Nanobody substitutions against F0F1 ATP synthase subunit delta

Target, subunit delta from Helicobacter pylori: MQDLKVIANHYTKALKNHTKGDLALLEEIIMGLKNVAEAIKLHKLNRVLAYVSLKVKKEIVFEILEKITSTKACSVLKPVMEVVLKNNRLEMLELIIQDLSFDSKKTLEAT

Starting nanobody: EVQLLESGGGLVQAGDSLRLSCAASGRFLEDIIDGWFRQAPGKEREFVAAIAPSRGKTYYADSVKGRFTISRDNAKNTVYLQMNSLKPEDTAIYYCAAIWIKPRGKSYIFVVKVYWGQGTQVTVSS

The predicted pose of the binder on its target:
């Protein structure tokens, strides 16, 4: 459990580094992660994902990302989502969202 | 609201073919992935096949590869599972599933919905 918070923080930093100060891209990434997390938790995507191989899990989530994010945001999100899916670590996804949302709010308040 | 209705199930003999259909009804929506799953008595539901139209890709469980073909008719909003060379092991209730995206007005605000059909029985006798 403690490992999960550390791992999530590393992905948060990697995601932010890829955005390089592009706040619109960062917001798009946050919203994309939230939409996928909500689909899994509230709209029963987890029930479909439970019955399929990792290869098919990736295709499902990547098709969703491609429809809801720009090509640039999608290319940044796919590697992170692959790790989340491979390790069955949905809690990590929520921690990443929490970290990203806090940092975005803090940056806005500082300006 | 989207409803999925499977049809085409029945009782057949080993070696026979069947074609399952999954018709979607409701308001116009764009699905991103359609799939077939099955559940034999006393067993967990398992994946059979999926189609991702935007990428032109299909996926199959190893147990059905080469025998089953998933396809989609966009005009009819219907997904098919052509099942050839059926075996007694294919006996199950077959369920279709669809993943749909609905925009909510503003950029990057979406709802992802998953729909399941009621199932259609396929029984393959020896």
């Amino acid at each position: 459990m403690q490992d999960l918070k550390v791992i999530a923080n590393h992905y948060t930093k990697a995601l932010k580094n890829h955005t390089k100060g592009d706040l619109a891209l960062l917001e798009e990434i946050i919203m994309g992660l939230k939409n996928v997390a909500e689909a899994i938790k509230l709209h029963k995507l987890n029930r479909v994902l439970a019955y399929v191989s990792l290869k098919v899990k990736k295709e499902i989530v990547f098709e969703i990302l491609e429809k809801i994010t720009s090509t640039k945001a999608c290319s940044v999100l796919k590697p992170v989502m692959e790790v989340v899916l491979k390790n069955n670590r949905l809690e990590m996804l929520e921690l990443i969202i929490q970290d990203l949302s806090f940092d975005s709010k803090k940056t806005l308040e500082a300006t | 609201e989207v409803q999925l209705l499977e049809s085409g199930g029945g009782l057949v003999q080993a070696g026979d073919s069947l074609r399952l259909s999954c018709a979607a009804s409701g308001r116009f929506l764009e699905d991103i992935i359609d799939g077939w799953f099955r559940q034999a008595p006393g067993k967990e539901r398992e994946f059979v096949a999926a189609i991702a139209p935007s990428r032109g890709k299909t996926y199959y469980a190893d147990s059905v590869k080469g025998r089953f073909t998933i396809s989609r008719d966009n005009a009819k909003n219907t997904v098919y599972l052509q099942m050839n060379s059926l075996k007694p092991e294919d006996t199950a209730i077959y369920y279709c599933a669809a993943i749909w995206i609905k925009p909510r007005g503003k950029s990057y605000i979406f709802v992802v919905k998953v729909y399941w059909g009621q199932g259609t029985q396929v029984t393959v006798s020896s």

The site is mostly helical, with a hydrophobic patch (target L45, V48, I60, I64 and I68) beside an acidic stretch (target E59, E63 and E66). Every structure and binding outcome here is computed, not measured. Numbering is sequential along each chain, with no antibody scheme. Substitutions are always in the binder, and each mutant is compared with the parent, the best design so far.

Y108->D replaces a CDR3 tyrosine that rests on target E28 and hydrogen-bonds through its backbone to target N35. This mutant is predicted to bind about as strongly as the parent. Aspartate only grazes target M31 and N35, so the tyrosine's contacts seem dispensable.

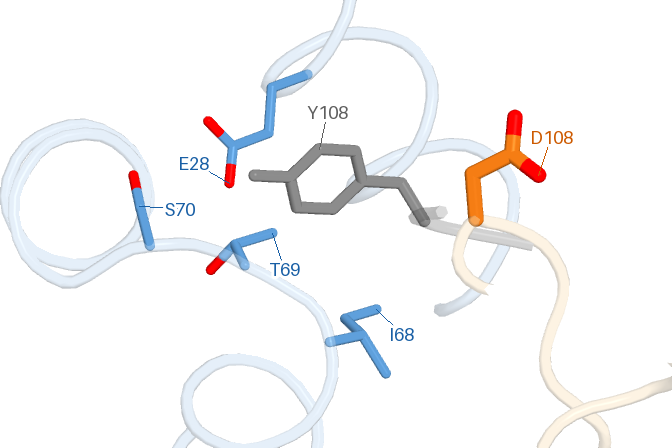
Y108->D near target E28 and I68, with the old side chain gray, the new one orange and target residues blue. The close-ups each come from a single predicted structure, whose polar contacts are dashed; some don't hold up in repeat predictions, and the text doesn't count them.

Y108->H puts a smaller ring in place of the tyrosine against target E28. Computationally, it binds comparably to the parent. Histidine keeps the backbone bond to target N35 and loses the packing, apparently at little cost.

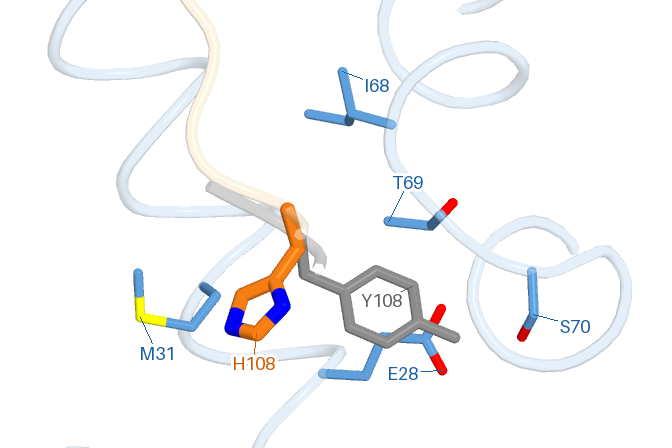
Y108->H near target E28, M31 and I68.

Y59->F + V111->Q changes a CDR2 tyrosine that lies on target K55, V56 and E59, hydrogen-bonding to the last, and a CDR3 valine with no steady contact. Think of the pair as neutral for predicted binding. Phenylalanine still covers target V56 and E59 but lacks the bonding hydroxyl, while glutamine bonds to target H43. These changes may offset each other, or both may be minor.

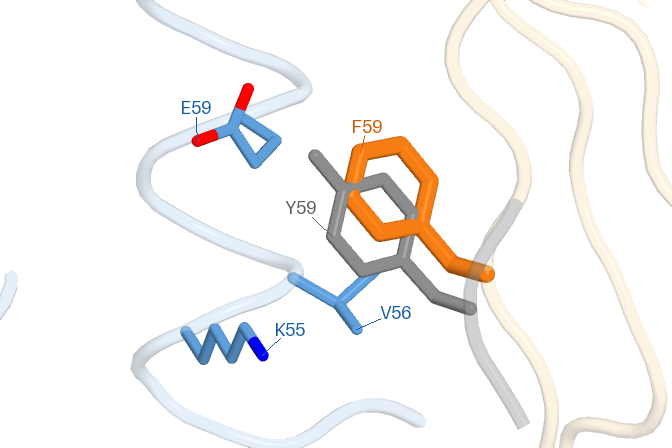
Y59->F beside target K55, V56 and E59.

Y108->R brings a positive charge to the position touching target E28 and N35. The modelled association is on par with the parent's. Arginine instead hydrogen-bonds to the backbone of target I68. With acid, base and ring all tolerated, this position looks permissive.

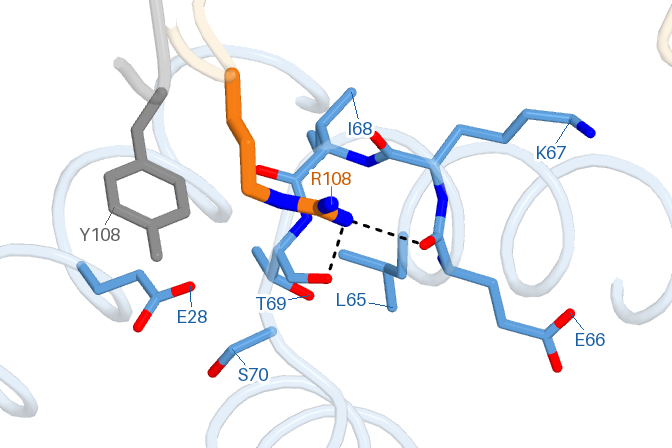
Y108->R near target E28, I68 and T69.

S54->K + I101->V alters a CDR2 serine bonded to target E63 and a CDR3 isoleucine against target I64, K67 and I68. The mutant matches the parent in predicted binding. Lysine only brushes target E63 and E66, valine loses target I68, and binder Y108 picks up target M31. Placing a charge near the acids does not seem to guarantee a salt bridge.

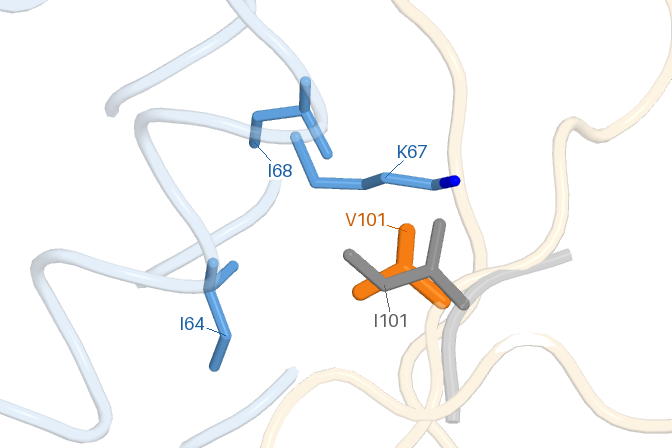
I101->V beside target I64, K67 and I68.

Y59->T + V112->I shrinks the tyrosine on target K55, V56 and E59 and enlarges a CDR3 valine on target A39 and I64. The computed verdict is essentially no change. Threonine makes little contact, but binder K57 forms a salt bridge with target E59, perhaps compensating. Isoleucine adds target N35, while binder I101 loses target I64.

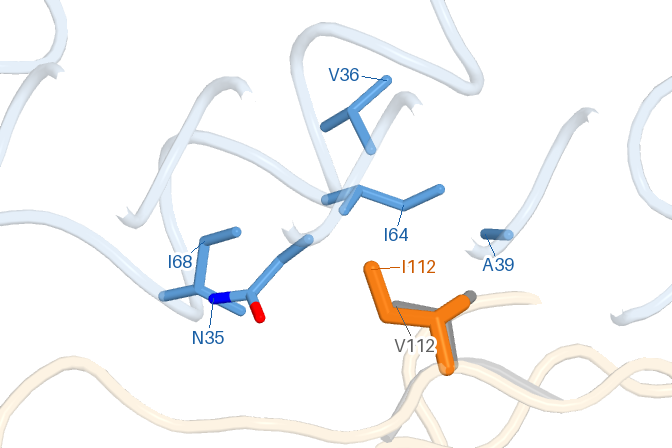
V112->I among target N35, V36, A39 and I64.

R55->K + I99->V changes a CDR2 arginine salt-bridged to target E59, E63 and E66, and a CDR3 isoleucine on target L45, I60 and I64. Predicted binding is about as strong as the parent's. Lysine keeps the bridges to target E63 and E66, and valine touches only target L45. Binder I32 now reaches target I60, possibly making up for the shorter side chain.

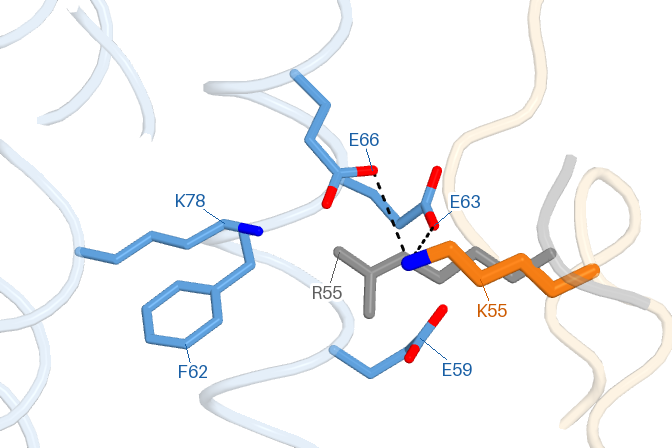
R55->K facing target E59, E63 and E66.

R55->K alone swaps the arginine bridging target E59, E63 and E66 for another base. In the model, it binds comparably to the parent. Lysine bridges only to target E66, suggesting that the full arginine network is not required.

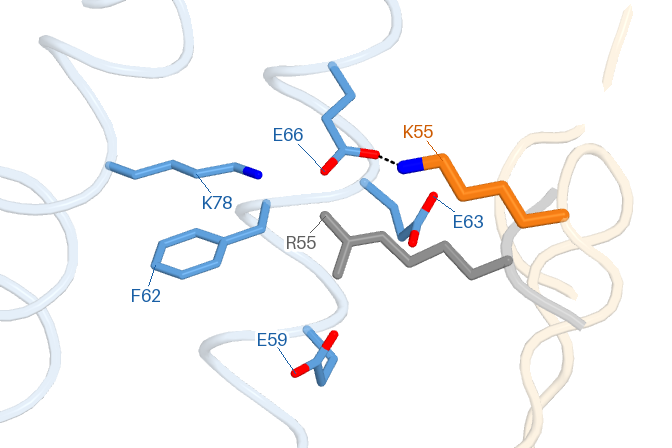
R55->K near target E59, F62, E63 and E66.

Y59->T + I101->V trims side chains on target K55, V56 and E59 and on target I64, K67 and I68, respectively. The pair counts as neutral for predicted binding. Threonine hardly engages, and valine keeps only target K67. Binder K57 again bridges to target E59, which may cushion the loss of the ring.

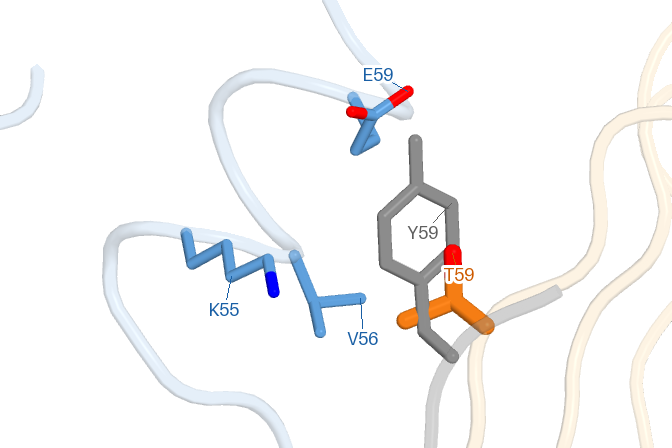
Y59->T beside target K55, V56 and E59.

Y59->I + I99->T replaces the tyrosine bonded to target E59 and the isoleucine on target L45, I60 and I64. The predicted association is strongly disfavored relative to the parent's. No reliable pose emerges, so contacts cannot be read. Since position 59 tolerates threonine and position 99 the similarly sized valine, a hydroxyl on the hydrophobic patch is a plausible cause, though neither substitution is tested alone.

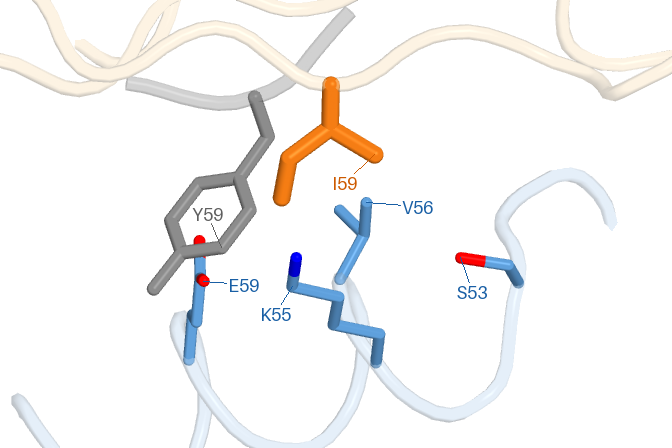
Y59->I near target K55, V56 and E59.

V114->A shortens a CDR3 valine against target K44 and L45. This mutant matches the parent in modelled binding. Alanine keeps target K44, loses L45 and forms a backbone-to-backbone hydrogen bond with target H43, so bulk seems unnecessary here.

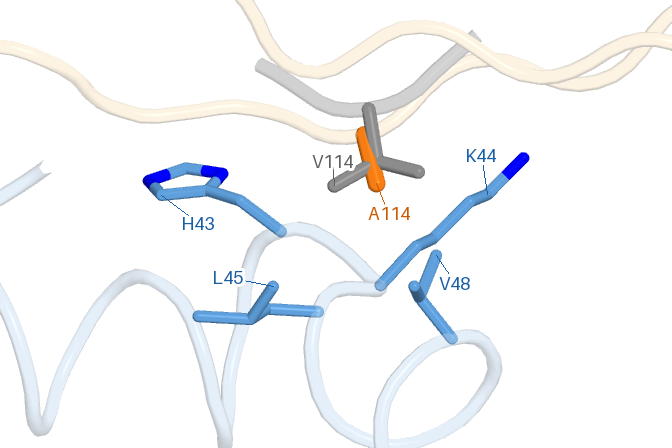
V114->A beside target H43, K44 and L45.

R55->K + I109->W changes the arginine on target E59, E63 and E66 and a CDR3 isoleucine on target M31. The predicted result is little change in binding. Lysine bridges to target E63 and E66. Tryptophan finds no steady contact, and binder Y108 takes over target M31, so the large ring appears to add nothing.

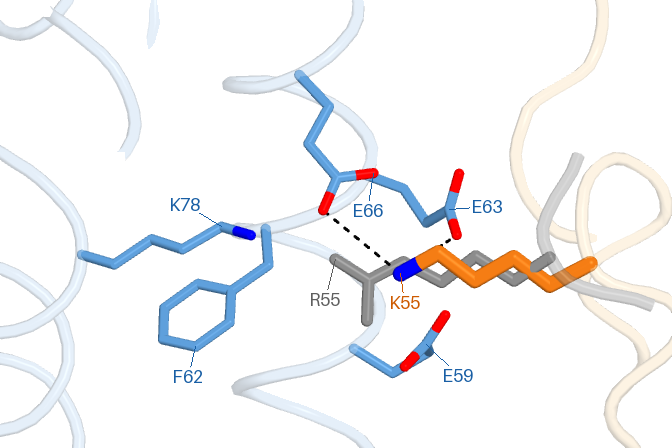
R55->K facing target E59, E63 and E66.

R55->K + F110->Y changes the same arginine and adds a hydroxyl to a CDR3 ring on target I68. This mutant is expected to bind about as strongly as the parent. Lysine bridges to target E66 and tyrosine stays on target I68, consistent with both swaps being conservative.

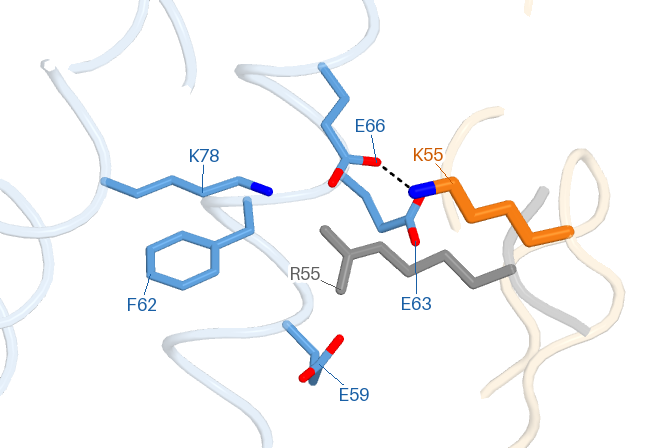
R55->K near target E59, E63 and E66.

Y59->K + F110->D puts charges in place of the rings on target K55, V56 and E59 and on target I68. Computationally, it binds far less favorably than the parent. The complex cannot be placed with confidence. Aspartate against hydrophobic target I68 may be costly, as may lysine beside target K55, and their effects cannot be separated.

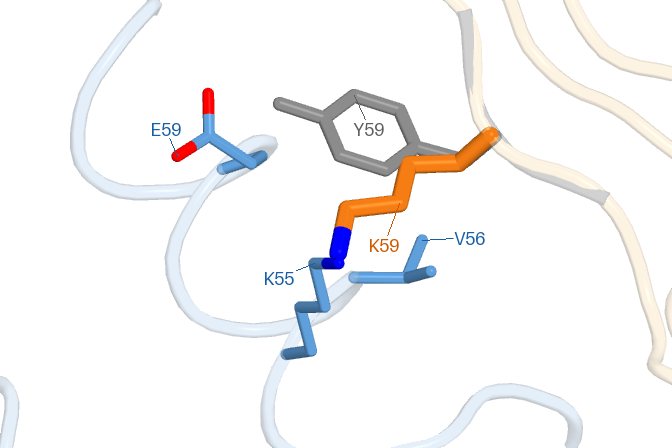
Y59->K overlaid on the parent's pose, near target K55, V56 and E59.

A52->V + F110->Y enlarges a CDR2 alanine touching target E63 and modifies the ring on target I68. Regard this pair as neutral for predicted binding. Valine adds target E59, tyrosine keeps target I68, and binder V114 loses target K44. Extra hydrophobic bulk against glutamates probably offers little.

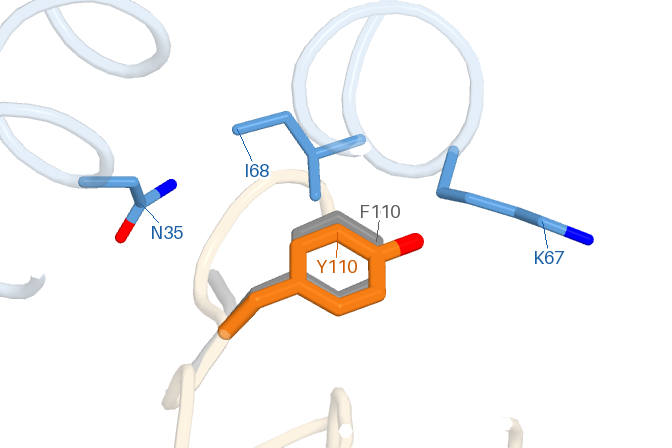
F110->Y beside target N35, K67 and I68.

I109->D puts an acid in place of the isoleucine on target M31. The predicted association is favored over the parent's, and this mutant becomes the parent. Aspartate still touches target M31, while binder I101 loses target I64, so the contacts do not explain the gain. The position may be exposed enough to prefer a polar side chain.

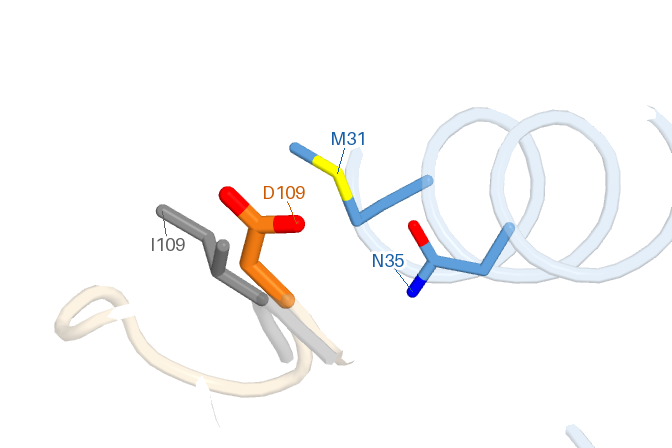
I109->D beside target M31 and N35.

F110->Y + V112->I, added to I109->D, alters the ring on target I68 and the valine on target A39 and I64. The mutant outperforms the parent in predicted binding, and both substitutions carry forward. Tyrosine keeps target I68, and isoleucine extends to target N35 and V36, possibly filling the space between helices better. Each has appeared in neutral combinations, so neither can be credited alone.

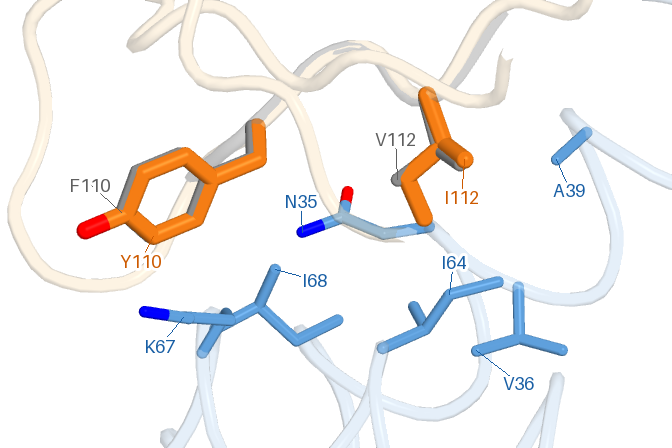
F110->Y + V112->I among target N35, V36, A39, I64 and I68.

I33->F + V114->A changes a CDR1 isoleucine on target I60 and E63, and a valine that in this parent touches target K44, L45 and V48 and bonds to the backbone of target H43. The computed verdict is improvement, and both are kept. Phenylalanine trades target E63 for V48 while holding I60. Alanine retains the backbone bond and target K44, and binder I99 shifts from target I64 to L45 and I60. The ring may suit the hydrophobic patch, with alanine making room near target V48, but I33->F is never tested alone.

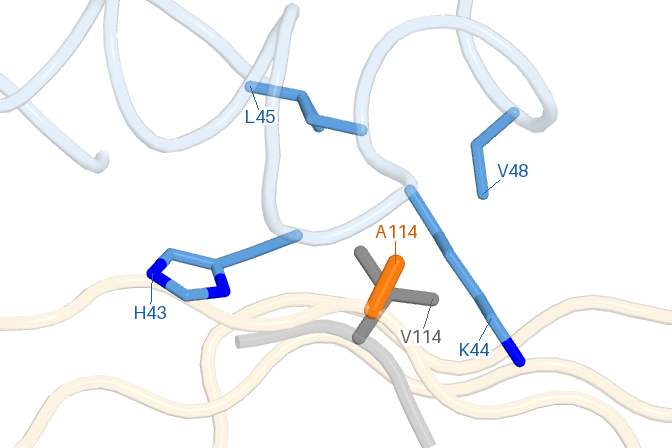
V114->A beside target H43, K44, L45 and V48.

The best design carries I33->F + I109->D + F110->Y + V112->I + V114->A. It is predicted to bind far better than the start, with a confidently modelled interface.

Final nanobody: EVQLLESGGGLVQAGDSLRLSCAASGRFLEDIFDGWFRQAPGKEREFVAAIAPSRGKTYYADSVKGRFTISRDNAKNTVYLQMNSLKPEDTAIYYCAAIWIKPRGKSYDYVIKAYWGQGTQVTVSS

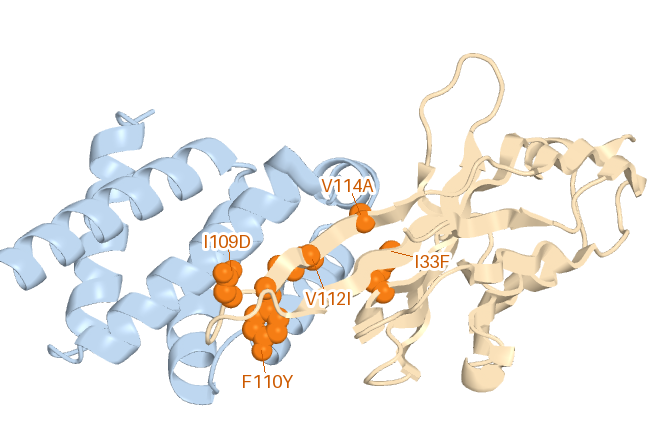
The final complex, with the target pale blue, the binder pale orange and side chains that differ from the start as orange spheres.

The predictions favor a hydrophobic core: binder F33 and I99 over target L45, V48 and I60, with I101, I112 and an aromatic at 110 around target I64 and I68. Binder framework residues F37, F47 and W116 cover target Y51 and V52 between them, though they are never varied. Facing the target's acidic stretch, binder position 55 accepts either arginine or lysine, and 59 tolerates an aromatic or threonine. Aspartate is favored at binder 109, alanine suffices at 114, and 108 is permissive. The combinations to avoid are a polar residue at 99 with isoleucine at 59, and charges replacing the rings at both 59 and 110.